# Substitutions in a minibinder against YycN

The target is the putative N-acetyltransferase YycN.

Target sequence: MVILEPMTEVDFQNYLEPAIAEYAQENITNGAWTEETALERARKQYTELLPQGRATPSHFLFTIVEASQQQKVGILWFALEEKQGQSTAFVYDVSIEERYQRHGYGSQAFREMEKKIQELGISKISLHVFGQNHAAQQMYKKLGYVATSMVMSKVLDHE

Starting binder sequence: MLRIVQLNKNLFVLFLKIKDKKGNTKYRAVWVEYDEDGGPIIKSHSPALTEKEKEELIKKLESQ

In silico complex, binder last:
Amino acid sequence: MVILEPMTEVDFQNYLEPAIAEYAQENITNGAWTEETALERARKQYTELLPQGRATPSHFLFTIVEASQQQKVGILWFALEEKQGQSTAFVYDVSIEERYQRHGYGSQAFREMEKKIQELGISKISLHVFGQNHAAQQMYKKLGYVATSMVMSKVLDHE
Amino acid sequence: MLRIVQLNKNLFVLFLKIKDKKGNTKYRAVWVEYDEDGGPIIKSHSPALTEKEKEELIKKLESQ
């Protein structure tokens, strides 16, 4: 069983630089960004999303804690937004540390988040997942998420 | 864009636009607090409000 604890400032600072680096790498991997520009692009996007850090209004950043051992196992970040005249939630990041993966903690954290969001009367949660992140895609399918659009690419051979 | 009322440097209220069971537009006020040790934390939320009730609450909060 996991609980969602709001991040402390220390937790946030420890989260931020590795998260930016990982986001940059995922965009290099999917071909969207070059190695020369990826890190700066990622930092810029994070700065634009969180201009006041973890105190940015409508953004909620959590440490995922396994309750029996009080073990920090991951993070979860969502924001409340307005789209098409309705308040919705968008999940910006979820990650479980490698040594704690395959214990269901990601799914448990999502179910806890969904309860919180549903209690507020919000009926829609959206997210983005990279095409190469097959584990996350499988978890989201099990939780009942469906793809609403996809961008697909092929690198053509020369010969 | 969400309507936000800042009450002090550590406390604000979000106004969410939601639907009730019949599909009518309603609003939910959400009190959110944070400090140096943690947050933001949802402290409480209102019942579903009409637009008139939401506007009355905003005026009350802003007059304090």
């Amino acid at each position: 069983m996991v609980i969602l604890e709001p991040m402390t400032e220390v937790d946030f600072q420890n989260y931020l630089e590795p998260a930016i680096a990982e986001y940059a790498q995922e965009n290099i991997t999917n071909g969207a960004w070059t190695e020369e520009t990826a890190l700066e692009r990622a930092r810029k996007q994070y700065t634009e999303l969180l201009p006041q850090g973890r105190a940015t209004p409508s953004h909620f950043l959590f440490t995922i804690v396994e309750a029996s051992q009080q073990q920090k196992v991951g993070i979860l970040w969502f924001a409340l937004e307005e789209k098409q005249g309705q308040s919705t939630a968008f999940v910006y990041d979820v990650s479980i540390e490698e040594r704690y993966q395959r214990h269901g903690y990601g799914s448990q954290a999502f179910r806890e988040m969904e309860k919180k969001i549903q209690e507020l009367g919000i009926s829609k949660i959206s997210l983005h997942v990279f095409g190469q992140n097959h584990a996350a895609q499988q978890m989201y399918k099990k939780l009942g998420y469906v793809a609403t659009s996809m961008v697909m690419s092929k690198v053509l051979d020369h010969e | 864009m969400l309507r936000i009322v800042q009450l002090n440097k550590n406390l604000f209220v979000l106004f969410l636009k939601i639907k009730d069971k019949k599909g009518n537009t309603k609003y939910r006020a959400v009190w959110v607090e944070y400090d140096e040790d943690g947050g933001p934390i949802i402290k409480s939320h209102s019942p579903a409000l009409t637009e008139k009730e939401k506007e009355e609450l905003i005026k009350k909060l802003e007059s304090q």

No binding experiment underlies what follows, as both the structures and the outcomes are computed predictions.

## Ile41Leu

Does Ile41Leu make this a weaker binder of the target? No, predicted binding is about the same, so the starting design remains the reference, the best design so far. On the binder's fourth strand, leucine rests against target Pro6 as isoleucine does, suggesting that this contact tolerates a change in branching.

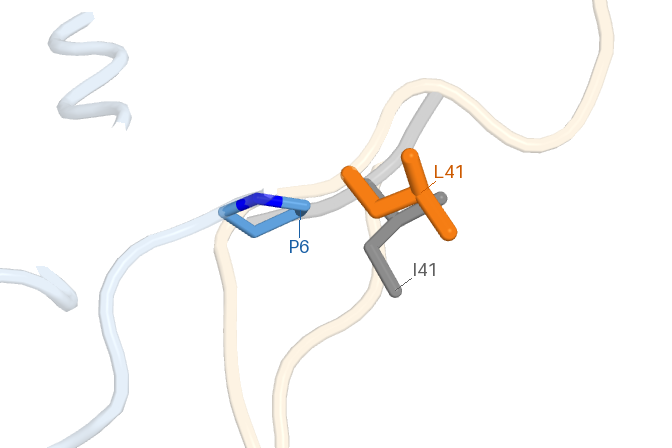
Ile41Leu is shown beside target Pro6, with the old side chain gray, the new one orange and the target blue. Each close-up shows one of several predicted models, with close polar atoms joined by dashes; the text goes by what most predictions agree on, which may be fewer bonds.

## Asp35Leu

Should I expect Asp35Leu to leave binding intact, or change it? Expect it to stay intact, and the reference stands. Binder Asp35, in a loop, hydrogen-bonds through its backbone to target Arg54, whereas leucine only grazes that residue. The bond appears dispensable.

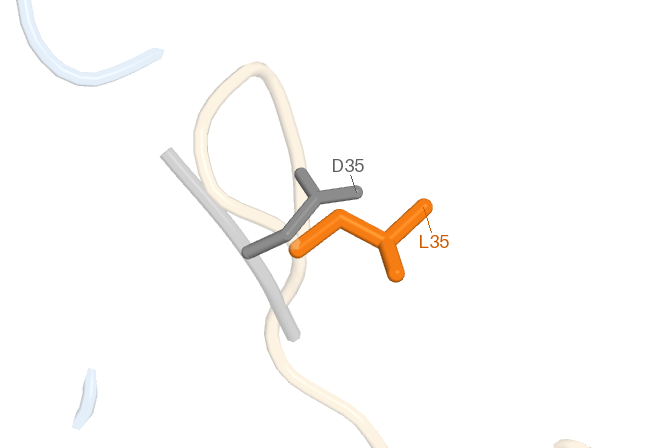
Asp35Leu is shown with no target residue near enough to draw.

## Leu16Phe, Arg28Met and Ile41Leu

Do Leu16Phe, Arg28Met and Ile41Leu bring about stronger binding than the reference? No, predicted binding weakens sharply, and they are discarded. Binder Leu16, on the second strand, nestles among target Leu80, Ser87, Leu120 and Ile122. Binder Arg28, on the third, lies against target Leu120 and hydrogen-bonds to its backbone.

The new design cannot be placed reliably on the target. Since Ile41Leu is harmless alone, the likelier causes are crowding by phenylalanine, the methionine side chain's inability to donate that bond, or both.

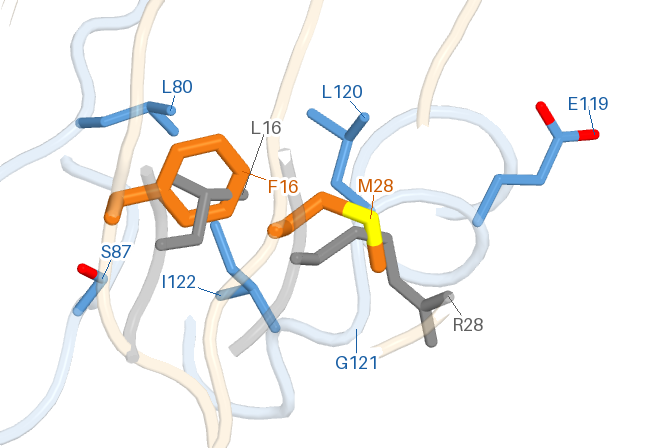
Leu16Phe and Arg28Met are shown with target Leu80, Ser87, Leu120 and Ile122.

## Leu14Phe

Does Leu14Phe reduce binding? Yes, predicted binding falls, so leucine stays. Binder Leu14, on the second strand, sits against target Ser58 and Phe60, while the phenylalanine design has no dependable binding pose. Both side chains are hydrophobic, so size or shape probably matters here.

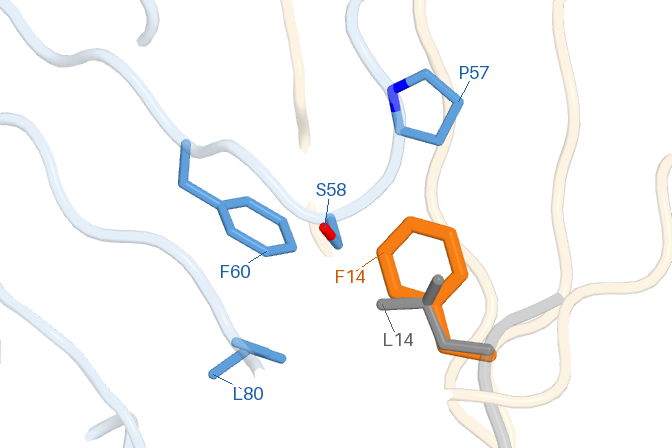
Leu14Phe is shown with target Pro57, Ser58, Phe60 and Leu80.

## Leu14Glu, Leu16Ile and Glu36Tyr

Do Leu14Glu, Leu16Ile and Glu36Tyr disrupt association with the target? Yes, severely in the prediction, and none is kept. Glutamate brings a charge to the binder position facing target Phe60, and isoleucine reshapes the contact with target Leu80, Leu120 and Ile122. Tyrosine replaces a loop residue whose backbone bonds to target Arg54. Burying a charge could be costly, but with no reliable pose and three changes, the cause stays open.

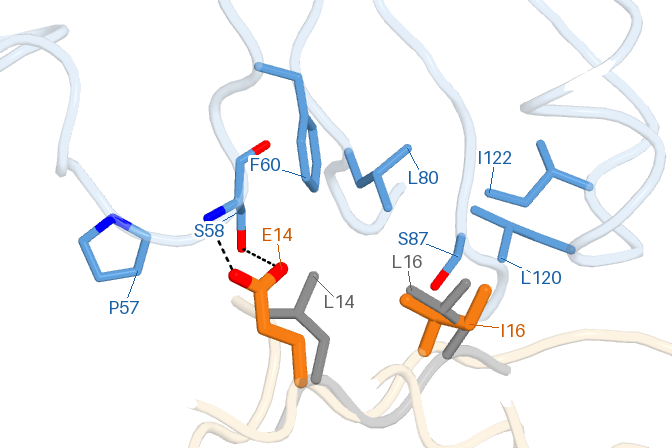
Leu14Glu and Leu16Ile are shown with target Ser58, Phe60, Leu80, Leu120 and Ile122.

## Val30Lys

Does Val30Lys make this a weaker binder? Yes, it is predicted to be far weaker, and valine stays. Binder Val30, on the third strand, meets Leu120 on a target helix. With lysine, no convincing complex emerges, plausibly because a long, charged side chain fits poorly against this nonpolar spot.

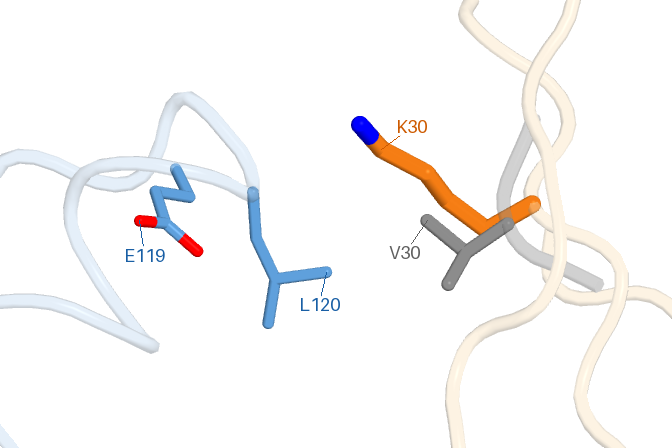
Val30Lys is shown with target Glu119 and Leu120.

## Tyr34Trp and Gly39Ala

Should I expect Tyr34Trp and Gly39Ala to leave binding intact, or change it? Expect a change for the worse, so the pair is set aside. Both lie in a binder loop, where tryptophan keeps tyrosine's contact with target Ala55. Gly39 only brushes the target, but alanine settles against target Pro6, Arg54 and Leu61 and forms a backbone-to-backbone hydrogen bond with target Met7.

Binder Pro40 also gains contact with target Ala55, while binder Asp35 loses its bond to target Arg54. These mostly added contacts do not explain the decline.

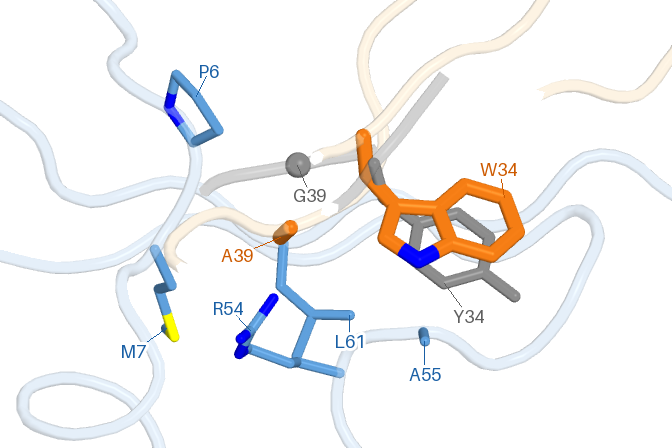
Tyr34Trp and Gly39Ala are shown with target Pro6, Met7, Arg54, Ala55 and Leu61.

## Leu2Ile and Pro40Asn

Do Leu2Ile and Pro40Asn bring about stronger binding than the reference? Yes, stronger binding is predicted, and this design becomes the reference. Near the binder's N-terminus, isoleucine keeps leucine's contacts with target Leu80 and Glu81.

In the binder loop, Pro40 simply rests on target Phe60. Asparagine retains that contact, adds target Ala55, and hydrogen-bonds to the target backbone at Arg54, Thr56 and His59, although binder Asp35 loses its bond to target Arg54. An amide can both donate and accept hydrogen bonds, which makes Asn40 the likelier contributor, but neither substitution is tested alone.

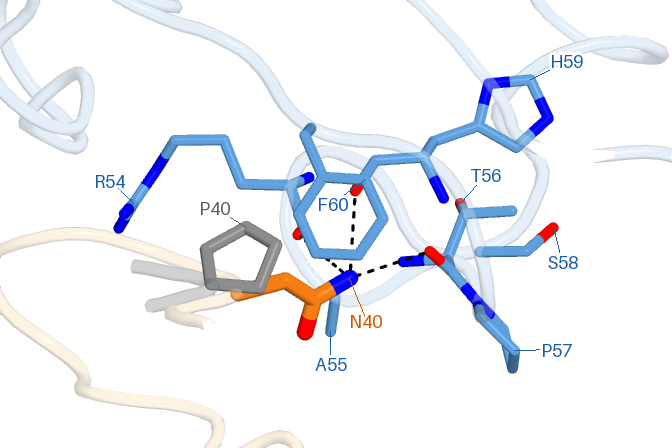
Pro40Asn is shown with target Arg54, Ala55, Thr56, His59 and Phe60.

## Lys17Arg

Does Lys17Arg reduce binding? No, predicted binding holds about level, and the reference is unchanged. Binder Lys17, on the second strand, touches target Gly85 and bonds through its backbone to target Ser87. Arginine preserves these contacts and adds a salt bridge to target Glu82, a hydrogen bond to the target Gly85 backbone and contact with target Gln86. Competition from water may explain why the extra polar contacts bring no clear gain.

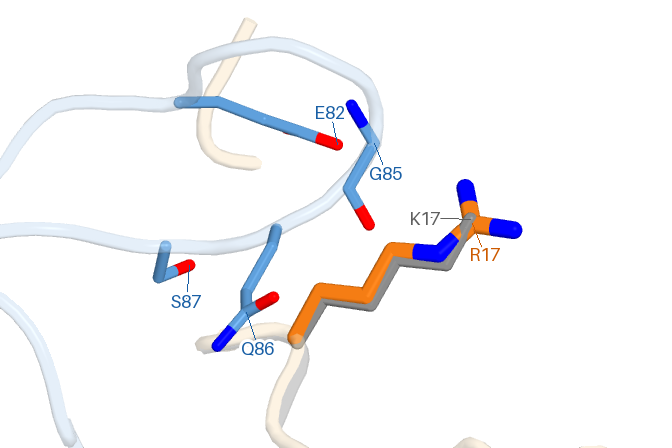
Lys17Arg is shown with target Glu82, Gly85, Gln86 and Ser87.

## Met1Ser

Does Met1Ser disrupt association? No, predicted association is essentially unaffected, and the reference keeps methionine. The backbone of binder Met1 hydrogen-bonds to target Glu82, which serine scarcely reaches. Chain ends are often mobile, so this bond may be worth little.

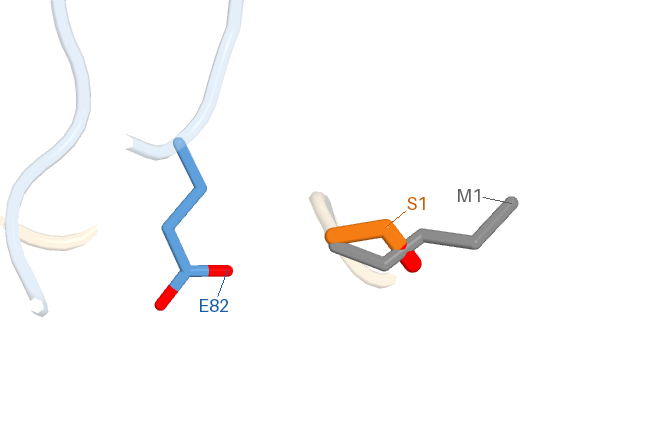
Met1Ser is shown with target Glu82.

## Lys17Arg and Glu62Lys

Do Lys17Arg and Glu62Lys make this a weaker binder? No, predicted binding is about the same, and neither is adopted. Arginine again adds bonds to target Glu82 and Gly85 while keeping those to target Ser87. Position 62, on the binder's helix, makes no lasting target contact with either side chain, which may be why reversing its charge matters little.

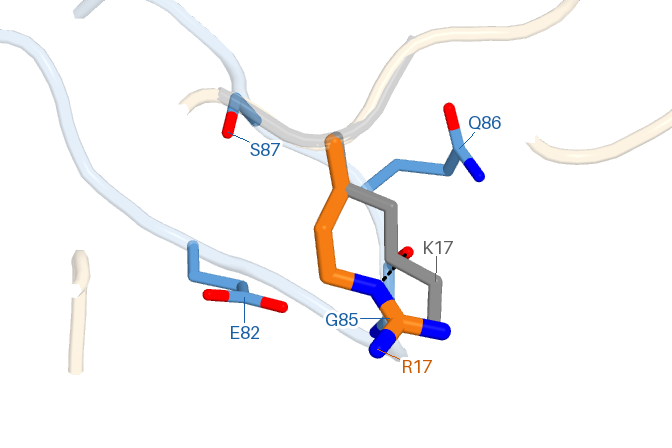
Lys17Arg is shown with target Glu82, Gly85, Gln86 and Ser87.

## Asn40Ser and Ile42Met

Should I expect Asn40Ser and Ile42Met to leave binding intact, or change it? Expect it to worsen, so the reference stands. Serine keeps the bond to the target Arg54 backbone but loses asparagine's bonds to target Thr56 and His59 and its contacts with target Ala55 and Phe60.

On the binder's fourth strand, Ile42 touches target Phe60, and methionine reaches target Phe78 and Leu120 as well. Binder Val30 loses contact with target Leu120, while binder Asp35 regains its bond to target Arg54. Serine may be too short to bridge the target loop, or methionine may disturb neighboring packing.

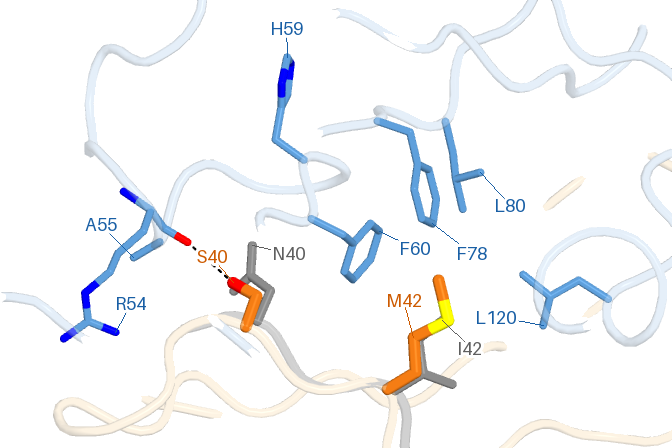
Asn40Ser and Ile42Met are shown with target Arg54, His59, Phe60, Phe78 and Leu120.

## Gly39Ala

Does Gly39Ala bring about stronger binding than the reference? Yes, predicted binding strengthens, making this the new reference. Where glycine only skims target Met7 and Arg54, alanine fits against both, reaches target Pro6 and Leu61, and bonds backbone to backbone with target Met7. Binder Asn40 gives up its bond to the target Arg54 backbone.

The methyl group probably fills a small gap and steadies the loop. The earlier decline with this alanine may therefore reflect Tyr34Trp, though that design also lacked Ile2 and Asn40.

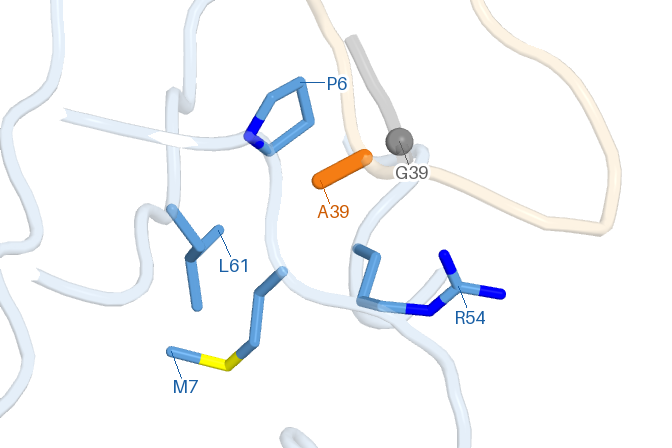
Gly39Ala is shown with target Pro6, Met7, Arg54 and Leu61.

## Leu16Val, Asp37Leu and Ala39Ile

Do Leu16Val, Asp37Leu and Ala39Ile reduce binding? Yes, predicted binding drops steeply, and all are dropped. Valine shortens the binder side chain facing target Leu80, Leu120 and Ile122. Leucine replaces a loop aspartate that only grazes target Met7, Thr8 and Arg54, and isoleucine adds bulk beside target Pro6 and Leu61. No trustworthy pose remains, so lost packing at 16 and crowding at 39 are only possibilities.

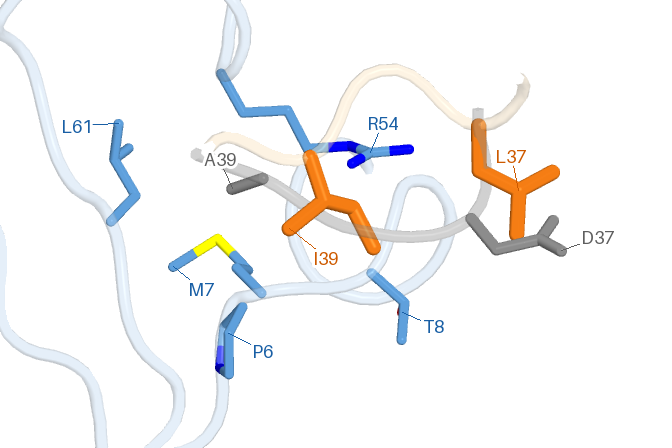
Asp37Leu and Ala39Ile are shown with target Pro6, Met7, Thr8, Arg54 and Leu61.

## Met1Phe, Leu14Val and Ile18Ala

Do Met1Phe, Leu14Val and Ile18Ala disrupt association? Yes, predicted association suffers greatly, and the reference is retained. Binder Phe1 makes a backbone bond to target Glu82, which methionine hardly contacts in the reference. However, binder Val14 loses target Phe60 and only brushes target Ser58. On the same strand, Ile18 rests on target Gly121, but alanine merely skims it and target Gln86. The two shortened side chains probably leave gaps, though their shares cannot be separated.

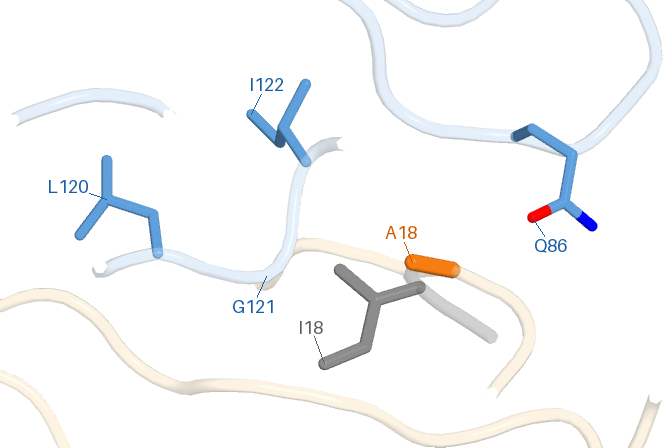
Ile18Ala is shown with target Gln86, Leu120, Gly121 and Ile122.

## Leu14His and Leu16Gln

Do Leu14His and Leu16Gln make this a weaker binder? Yes, it is predicted to be much weaker, and both leucines stay. Together they cover target Phe60, Leu80, Leu120 and Ile122, whereas the new design has no credible placement. Polar side chains would probably shed water here without finding enough hydrogen-bond partners.

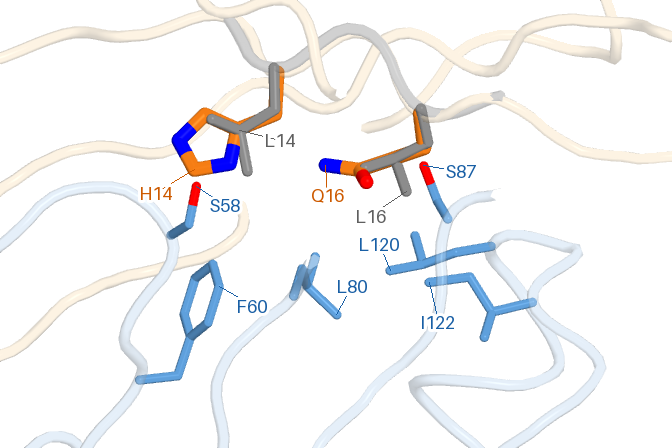
Leu14His and Leu16Gln are laid onto the reference pose beside target Ser58, Phe60, Leu80, Leu120 and Ile122.

## Phe12Tyr, Ile41Glu and His45Tyr

Should I expect Phe12Tyr, Ile41Glu and His45Tyr to leave binding intact, or change it? Expect a change for the better, and all three are carried forward. In the reference, binder Phe12 on the second strand has no persistent target contact. Tyrosine lies against target Pro57 and hydrogen-bonds to the target Ser58 backbone, presumably through its hydroxyl.

On the binder's fourth strand, Glu41 keeps the contact with target Pro6 and Tyr45 keeps that with target Leu120. Binder Asp35 also regains its bond to target Arg54. Tyr12 offers the most visible explanation, but the gain belongs to the three together.

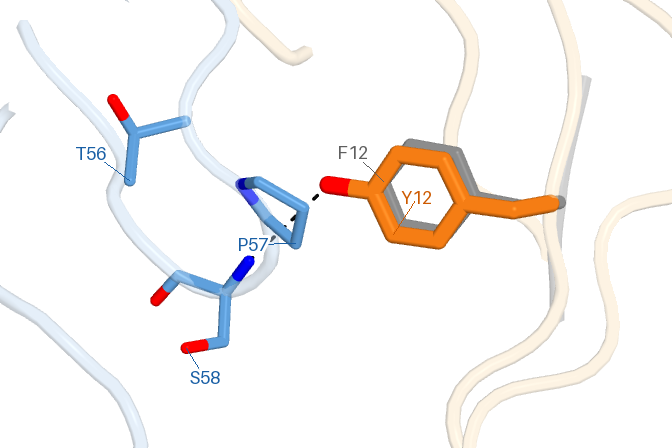
Phe12Tyr is shown with target Thr56, Pro57 and Ser58.

## The resulting design

The best design overall carries Leu2Ile, Phe12Tyr, Gly39Ala, Pro40Asn, Ile41Glu and His45Tyr. It is predicted to bind far better than the starting design, with a confidently modelled interface.

Its sequence: MIRIVQLNKNLYVLFLKIKDKKGNTKYRAVWVEYDEDGANEIKSYSPALTEKEKEELIKKLESQ

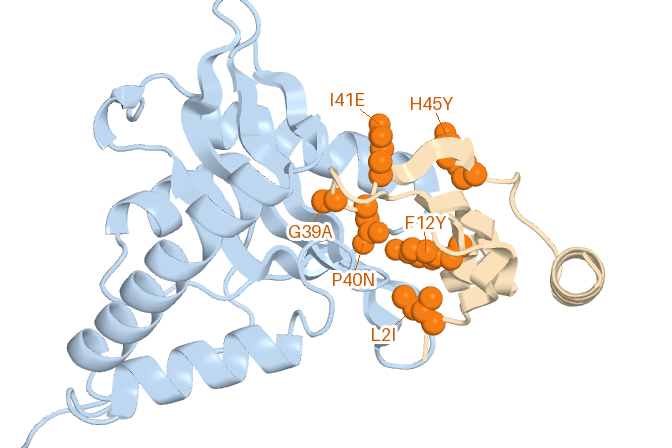
The whole final complex is shown with the target pale blue, the binder pale orange and the substituted side chains as orange spheres.

## What this target wants from a binder

The predictions favor a closely fitted hydrophobic face over target Phe60, Leu80, Leu120 and Ile122, supplied by binder Leu14, Leu16, Val30 and Ile42, with Ile18 and Arg28 at its edge. Every design that alters one of these fares worse, although only positions 14 and 30 are tested singly.

Beside that face, the predictions favor a small alanine at binder position 39, against target Pro6 and Met7. The improved designs also introduce Asn40 and Tyr12, which bond to the target backbone between Arg54 and His59, though neither benefit is isolated. Binder positions 1, 17, 35, 41 and 62 tolerate the replacements tried, and an added salt bridge to target Glu82 earns no predicted advantage.

The changes to avoid, on these predictions, are charged or polar side chains within the hydrophobic face, larger or smaller replacements for its leucines, and possibly extra bulk at binder positions 34 and 39.